# Design review: a nanobody against a DSBA-like thioredoxin domain protein

The target was a DSBA-like thioredoxin domain-containing protein from Naviculales, possibly a single domain of it.

Target sequence: MTKQSWKIFWDLQCPFAKKNWERFPEIKKRFADQFDFSVYLTSLAFHPQAFPGQCAAKLIENFKGTDARFKFIDACYANQERYTNKALGDARMSEIDSVFCDIAKEAGILDEKFNEDFFLANVHDWTEVVKPAYEEHKIAMGYGVFGTPKHVIEDKLVLGTESSWGPDEWASIIDRLKSQ

The binder was a 125-residue nanobody with this starting sequence: DVQLVESGGGLVNPGGSLRLSCAASGRTSSIRVMGWFRQAPGKEREFVVAIFRGGLTYDAVSLEGRFTISRDNAKNTVYLQINSLRPEDTAVYYCASDFGSGRYGIDDPNEYDYWGQGTLVTVSS

Predicted structure:
Amino acid sequence: MTKQSWKIFWDLQCPFAKKNWERFPEIKKRFADQFDFSVYLTSLAFHPQAFPGQCAAKLIENFKGTDARFKFIDACYANQERYTNKALGDARMSEIDSVFCDIAKEAGILDEKFNEDFFLANVHDWTEVVKPAYEEHKIAMGYGVFGTPKHVIEDKLVLGTESSWGPDEWASIIDRLKSQ
Amino acid sequence: DVQLVESGGGLVNPGGSLRLSCAASGRTSSIRVMGWFRQAPGKEREFVVAIFRGGLTYDAVSLEGRFTISRDNAKNTVYLQINSLRPEDTAVYYCASDFGSGRYGIDDPNEYDYWGQGTLVTVSS
Repeated sequence: MTKQSWKIFWDLQCPFAKKNWERFPEIKKRFADQFDFSVYLTSLAFHPQAFPGQCAAKLIENFKGTDARFKFIDACYANQERYTNKALGDARMSEIDSVFCDIAKEAGILDEKFNEDFFLANVHDWTEVVKPAYEEHKIAMGYGVFGTPKHVIEDKLVLGTESSWGPDEWASIIDRLKSQ
Repeated sequence: DVQLVESGGGLVNPGGSLRLSCAASGRTSSIRVMGWFRQAPGKEREFVVAIFRGGLTYDAVSLEGRFTISRDNAKNTVYLQINSLRPEDTAVYYCASDFGSGRYGIDDPNEYDYWGQGTLVTVSS
């Protein structure tokens, strides 16, 4: 049987997206036989450091692949306090980029060629990084994703969800969506 | 449905230079990345260099900047300029194209969807 689509939208600075990220391994394990999961990054207007993080994730995916992108997202949520508005609200863009580069380095993503200098020189490349990261944001806007976490199942935005939901809560919603 | 044809291989003296070409045809507008790999006798195929649609490039550190990739969009052709050739550069050079799966790293052959037949570069010893 063809698996159904399940899109998940996260903002790297959102504490509720972090809560959903914490539950996601359990949710994925429970429902992987029924759904193809896709994780999209987006940036809420009041989270100025989130879009630089989106760009970093896109750069990493471009050169190191999807597994490295997820490793980076995991490292970002584990280190969320380092790029909050409180931590970086007065920082230059170069300082914000350096925090995400350091997180990637600590996560073991950088190597001899994909190194700190390469990362910092290219993380704002318009064609290969910024524009594709913005297209990811436009996908969120197209579904009416104005907060995170948000879930789009079979192209329908699921309303009334909680960031702390695990597999059991999601099972009830999935059963209702199937009966519709 | 992309076809890739390499050309420009041949015999060259140490310290010399060569320019390889890879002409792409078919559904070329969908190509995200064009890459060069090489395979020496008895060795695994290894990454040389890649170029993204937007012109961003990425090369293997072990090649010490001796390999430069460029593109002519009007001809749907990528070029590999090889300078300061050494006997260990002797290999069959393969052009490859990536439609943007992103599943693997850009230096992983499994990321690339279509491959050419290869062109032999021999550096005399």

The site centred on target residues E61 to D67, D111 to F118 and N122 to E128, a mix of helices and loops where phenylalanines sat among charged side chains. The starting nanobody reached it mainly through its CDR2 and CDR3 loops. All structures, and the effect of every change, were computed rather than measured.

## Mutant 1: R53H, Y58L and R103E

In CDR2, R53 grazed target E128, while Y58 rested on target F63, K113 and F118. R103 in CDR3 brushed target G65 and T66. With R53H, Y58L and R103E, predicted engagement fell far below that of the starting design, which was retained. No reliable pose emerged, and no single change could be blamed.

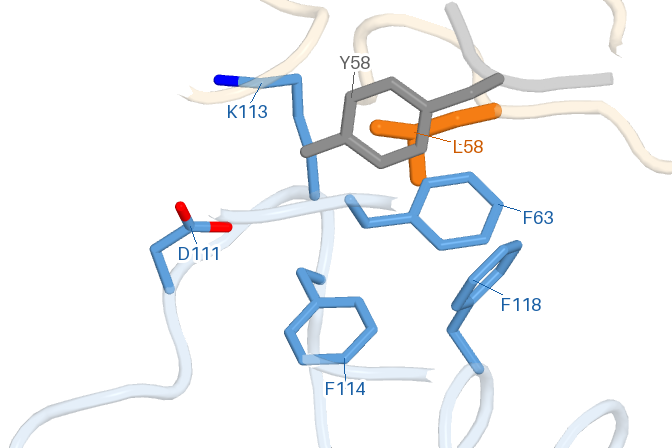
Y58L near target F63, K113 and F118, with the old side chain gray, the new one orange and target residues blue. These views use one predicted model apiece and draw its polar contacts as dashes; the text counts only contacts that most of the models share.

## Mutant 2: G54R

G54 in CDR2 hydrogen-bonded to target E128 through its backbone. The G54R variant was predicted to bind far worse and was dropped. It could not be placed with confidence. Although arginine can pair with glutamate, the loop may have needed glycine's small size or flexibility here.

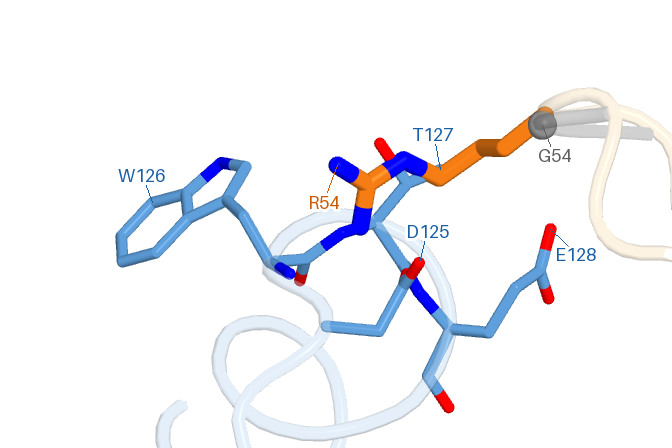
G54R laid onto the earlier design's pose, near target D125, W126, T127 and E128.

## Mutant 3: F52L

F52 in CDR2 lay against target N62, F63 and E128. The predicted effect of F52L on binding was an improvement, making this the best design so far. L52 still met target F63 and E128, and binder R53 gained a backbone hydrogen bond to that glutamate. A smaller hydrophobic side chain may have let the loop settle more comfortably.

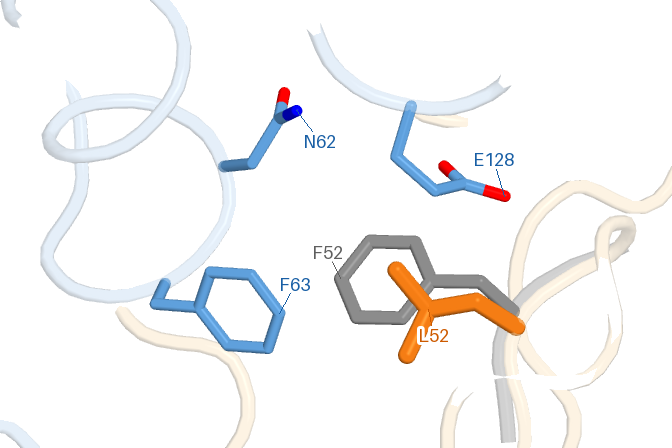
F52L with target N62, F63 and E128.

## Mutant 4: L52H

The new L52 contacted target F63 and E128. In the L52H variant, the modelled association was far weaker than in the best design so far, so leucine stayed. The pose was uncertain, but histidine's polar ring was plausibly a poor partner for the target's phenylalanine.

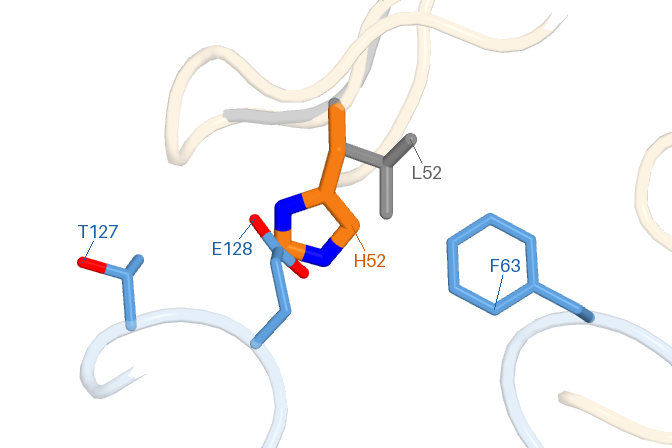
L52H laid onto the earlier design's pose, near target F63, T127 and E128.

## Mutant 5: L56D

L56 in CDR2 leaned on target F63 and N122. Had L56D been adopted, the expected hold on the target would have been far weaker. No dependable complex was obtained. Aspartate probably cost hydrophobic contact while bringing negative charge near target D125 and E128.

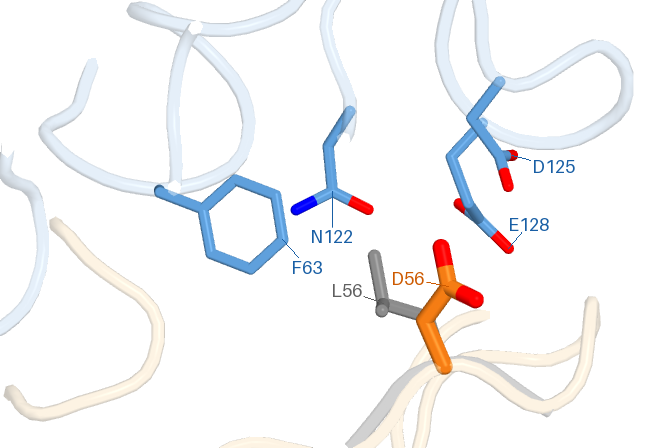
L56D laid onto the earlier design's pose, near target F63, N122, D125 and E128.

## Mutant 6: Y58L

Y58 in CDR2 covered target F63, K113 and F118. The binder carrying Y58L outperformed the best design so far in predicted binding and replaced it.

L58 kept the same partners. Binder R32 gained a hydrogen bond to the backbone of target N62, binder L52 reached that same residue, and framework F47 met target K113. Binder R53 lost its bond to target E128, and binder D59 its salt bridge to target K113. Leucine perhaps allowed a snugger overall fit. Mutant 1 had therefore probably suffered from its other changes, or from still carrying F52.

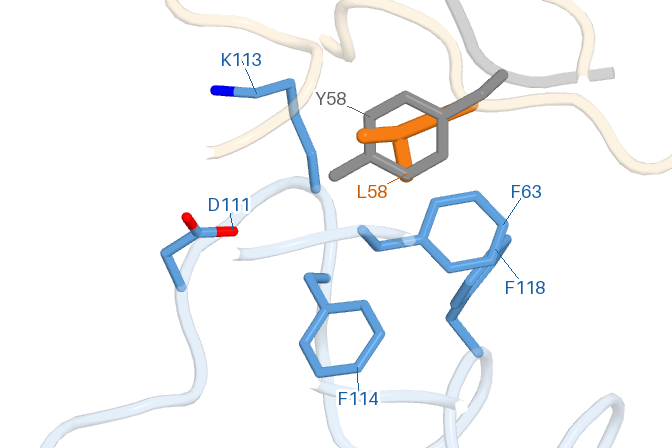
Y58L with target F63, K113, F114 and F118.

## Mutant 7: D59L and I106V

D59 in CDR2 now only skimmed target K113. I106 in CDR3 pressed against target F63, and their backbones were hydrogen-bonded. Together, D59L and I106V improved predicted engagement, and both were carried forward. Each new residue kept its predecessor's contacts, while binder L58 additionally reached target F114. Subtle repacking may explain the gain, but neither change was tested alone.

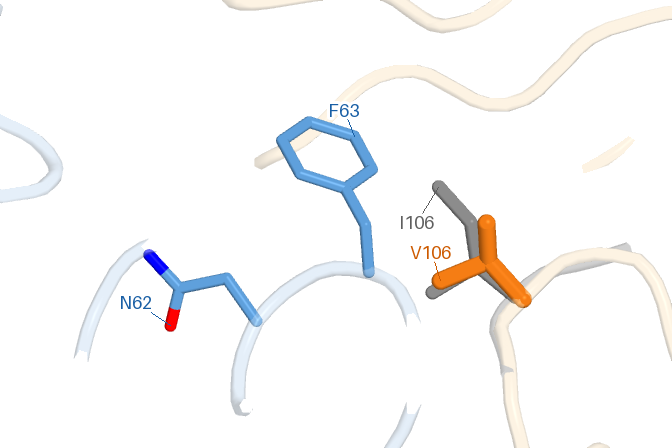
I106V with target N62 and F63.

## Mutant 8: L52V and D107G

Binder L52 touched target N62, F63 and E128. D107 in CDR3 formed a salt bridge with target K113, close to the like-charged target D111. The variant with L52V and D107G was predicted to bind far worse than the best design so far and was discarded. Its placement was unreliable. Valine's shorter reach, the removal of the salt bridge, or both could have been responsible.

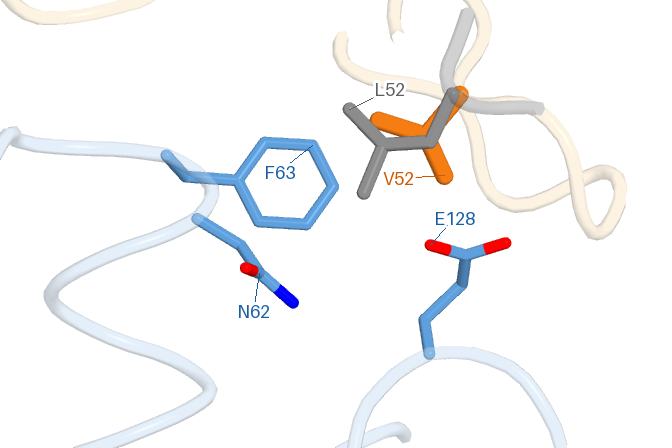
L52V with target N62, F63 and E128.

## Mutant 9: L59I and G105K

Binder L59 made only glancing contact with target K113, while G105 in CDR3 bonded backbone to backbone with target K64. Judged against the best design so far, the computed effect of L59I and G105K was about neutral, and neither was kept.

K105 rested against target K64 without that hydrogen bond. Binder R103 gained contact with target E61 but lost a salt bridge to target D67, and binder G102 lost its bond to the backbone of target T66. New packing may have offset the lost polar contacts.

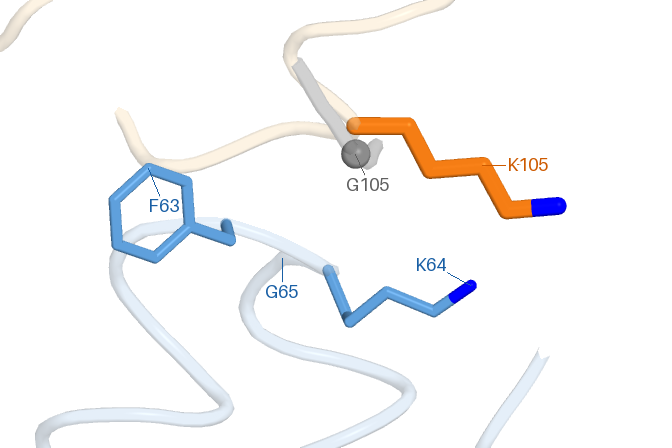
G105K with target F63, K64 and G65.

## Mutant 10: L56Q

Binder L56 by now sat among target F63, N122, D125 and E128. In the L56Q variant, predicted binding was far weaker, and leucine was retained. Q56 kept those neighbours and even hydrogen-bonded to target N122, though binder L58 lost target F114. The new bond probably did not repay the cost of taking a polar amide out of water.

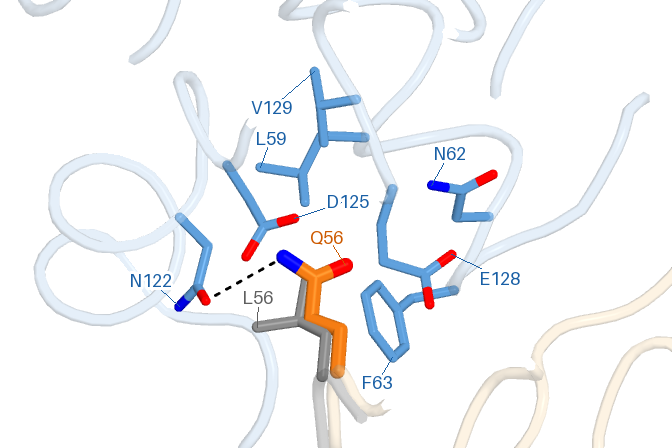
L56Q with target F63, N122, D125 and E128.

## Mutant 11: G55T, L56R and T57L

On either side of L56 and its contacts, binder G55 grazed target E128 and binder T57 grazed target F63 and F118. Adopting G55T, L56R and T57L would have greatly loosened the predicted hold, so they were set aside. T55 met target E128, but R56 only brushed target D125, L57 had no consistent partner, and binder L58 lost target F114 and F118. Nearby acidic residues apparently did not make arginine a substitute for hydrophobic packing, though the changes were not separated.

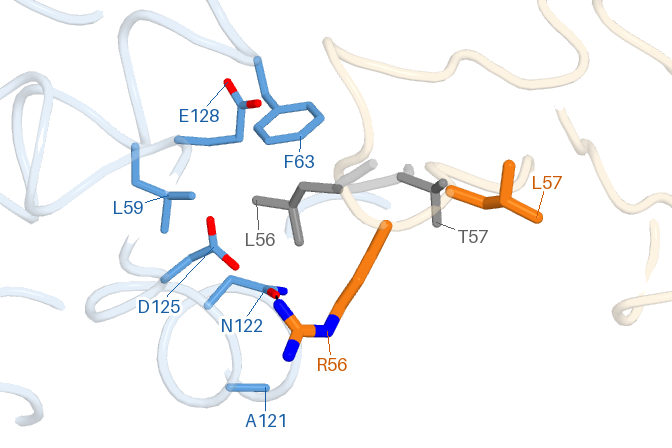
L56R and T57L with target F63, N122, D125 and E128.

## Mutant 12: G54Y, L56W and G102L

Binder G54 and G102, the latter in CDR3, made backbone hydrogen bonds to target E128 and T66 respectively, while L56 lay on target F63 and its neighbours. The binder carrying G54Y, L56W and G102L fell far short of the best design so far in predicted binding and was dropped. It had no trustworthy pose, possibly because so much added bulk crowded the interface.

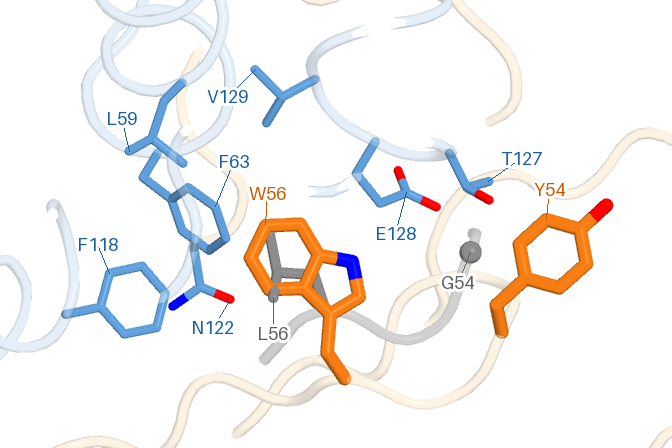
L56W and G54Y with target F63, N122, T127 and E128.

## Mutant 13: L52K, L56R and T57I

Binder L52 and L56 shared target F63 and E128, while T57 lightly touched target F63 and F118. L52K, L56R and T57I sharply reduced predicted engagement and were not kept. The binding geometry was unresolved. Placing charged groups around the target's phenylalanine was a likely cost.

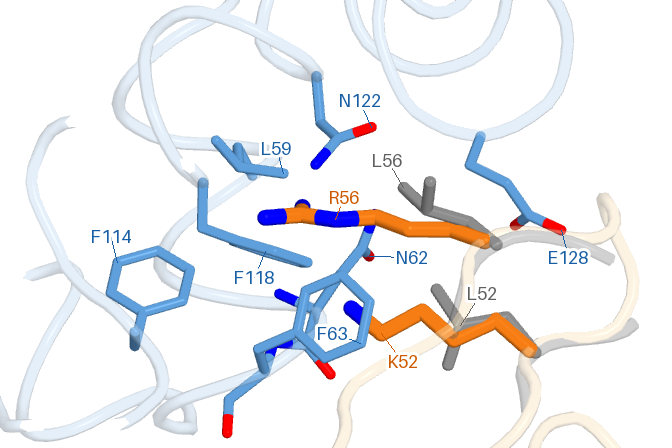
L56R and L52K laid onto the earlier design's pose, near target N62, F63, N122 and E128.

## Mutant 14: L56Y

Binder L56 filled the space between target F63, N122, D125 and E128. The L56Y variant was predicted to bind far worse, leaving the best design so far unchanged. No convincing pose was found. Tyrosine's rigid ring may have been too large for a space that suited leucine.

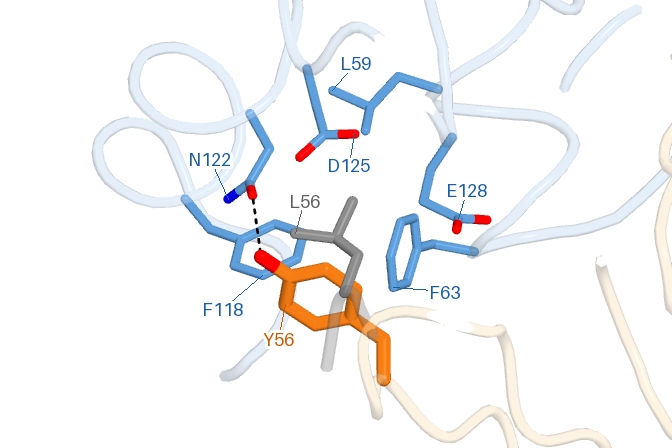
L56Y with target F63, N122, D125 and E128.

## Mutant 15: I31L, L56N and G105R

I31 in CDR1 had no lasting target contact, L56 rested on the patch around target F63, and G105 bonded to the backbone of target K64. The computed effect of I31L, L56N and G105R on binding was a large reduction, and all were discarded. The complex could not be modelled reliably. Earlier polar replacements made L56N the leading suspect, without clearing the others.

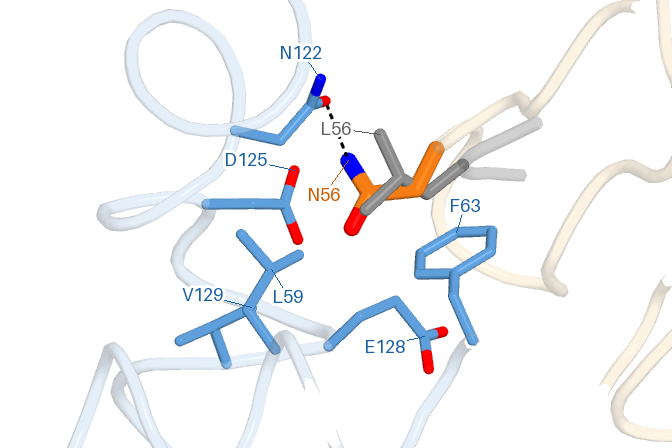
L56N with target F63, N122, D125 and E128.

## Mutant 16: T57L

T57 in CDR2 sat at the fringe of target F63 and F118. In the T57L variant, the modelled association was about as strong as in the best design so far, and threonine stayed. L57 remained just as peripheral. This suggested that the loss in mutant 11 came mainly from L56R, G55T or both.

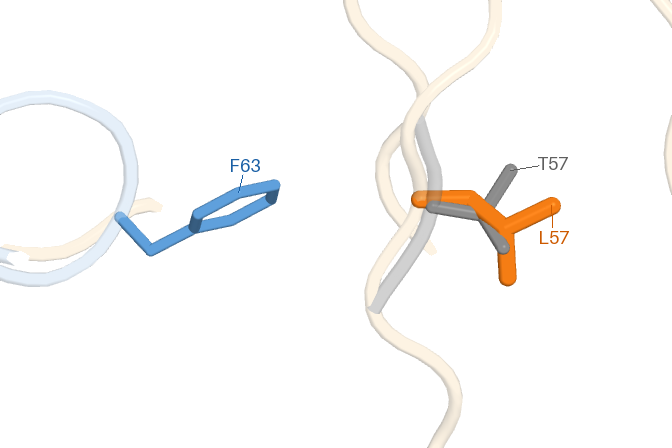
T57L with target F63.

## Mutant 17: D98L, S101V and Y104R

In CDR3, D98 had no regular target partner, S101 skimmed target E61 and T66, and Y104 skimmed target K64 and G65. With D98L, S101V and Y104R, the target was expected to be held more tightly, and this became the best design so far.

V101 settled against target E61, and binder R103 gained a hydrogen bond between its backbone and that of target D67. L98 still lacked a partner, and R104 stayed marginal. Valine packing or a better seated loop could explain the gain, but no change was isolated.

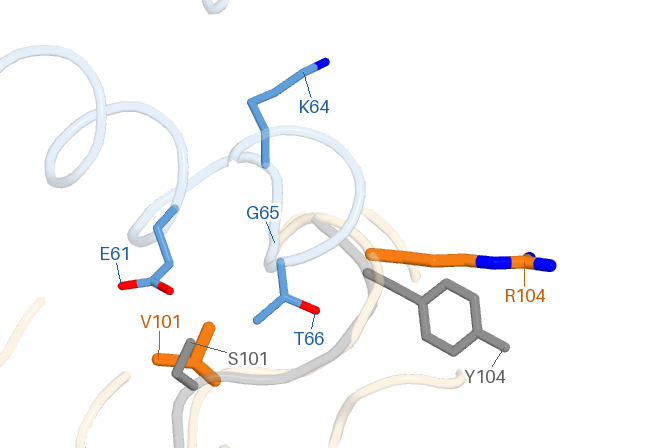
S101V and Y104R with target E61, K64, G65 and T66.

## Mutant 18: L56T, G102S and R104W

Binder L56 contacted target F63, N122, D125 and E128. In CDR3, G102 bonded to the backbone of target T66, and R104 brushed target K64 and G65. The binder carrying L56T, G102S and R104W greatly underperformed the best design so far in predicted binding and was dropped.

The pose moved, and T56 retained only target F63. S102 kept the backbone bond and W104 remained peripheral, but binder R32 and R103 lost their bonds to target N62 and T66 respectively. Threonine may have underfilled leucine's space, although the other changes could have contributed.

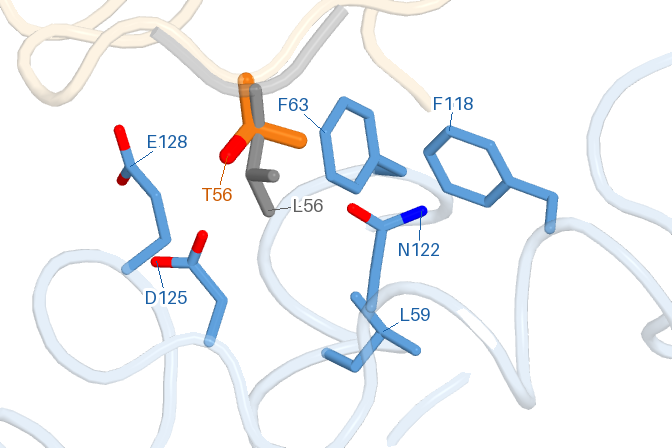
L56T with target F63, N122, D125 and E128.

## The final design

Mutant 17 was the best overall, with predicted binding far better than that of the start. It carried F52L, Y58L, D59L, D98L, S101V, Y104R and I106V.

Final sequence: DVQLVESGGGLVNPGGSLRLSCAASGRTSSIRVMGWFRQAPGKEREFVVAILRGGLTLLAVSLEGRFTISRDNAKNTVYLQINSLRPEDTAVYYCASLFGVGRRGVDDPNEYDYWGQGTLVTVSS

Its interface was modelled with confidence. CDR2 gathered around target F63, while CDR3 followed the target backbone from F63 to D67.

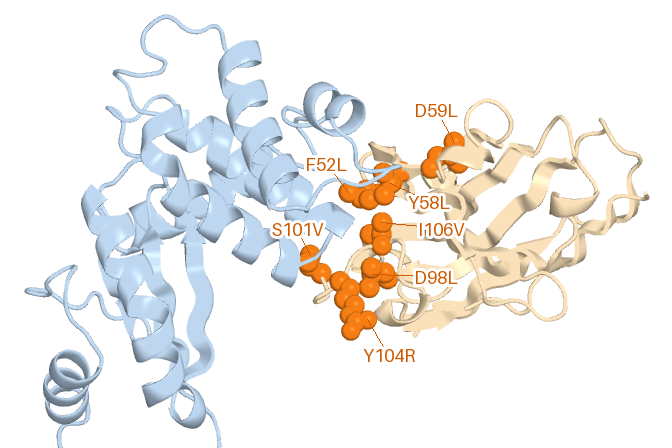
The whole final complex, with the target pale blue, the binder pale orange and side chains that differ from the start as orange spheres.

## What this target wants from a binder

The predictions favored medium-sized hydrophobic side chains around target F63, specifically leucines at binder positions 52, 56 and 58. Leucine beat the original aromatic residues at 52 and 58, and every mutant that replaced L56 fared far worse.

The favored interface also used backbone hydrogen bonds, from binder R53 and G54 to target E128, and from binder G102, R103, G105 and V106 to the target's F63 to D67 stretch. Around these, binder R103 and D107 formed salt bridges with target D67 and K113, binder R32 bonded to target N62, and binder V101 met target E61. Framework F47 and V61 lay against target K113. Most of these roles rested on modelled contacts rather than isolated changes. Binder positions 57, 59 and 104 were peripheral and tolerated some substitution.

The predictions argued against polar, charged or aromatic replacements at binder positions 52 and 56, and against bulky residues in place of G54. They favored preserving the close leucine fit over adding hydrogen-bonding or charged side chains beside target F63.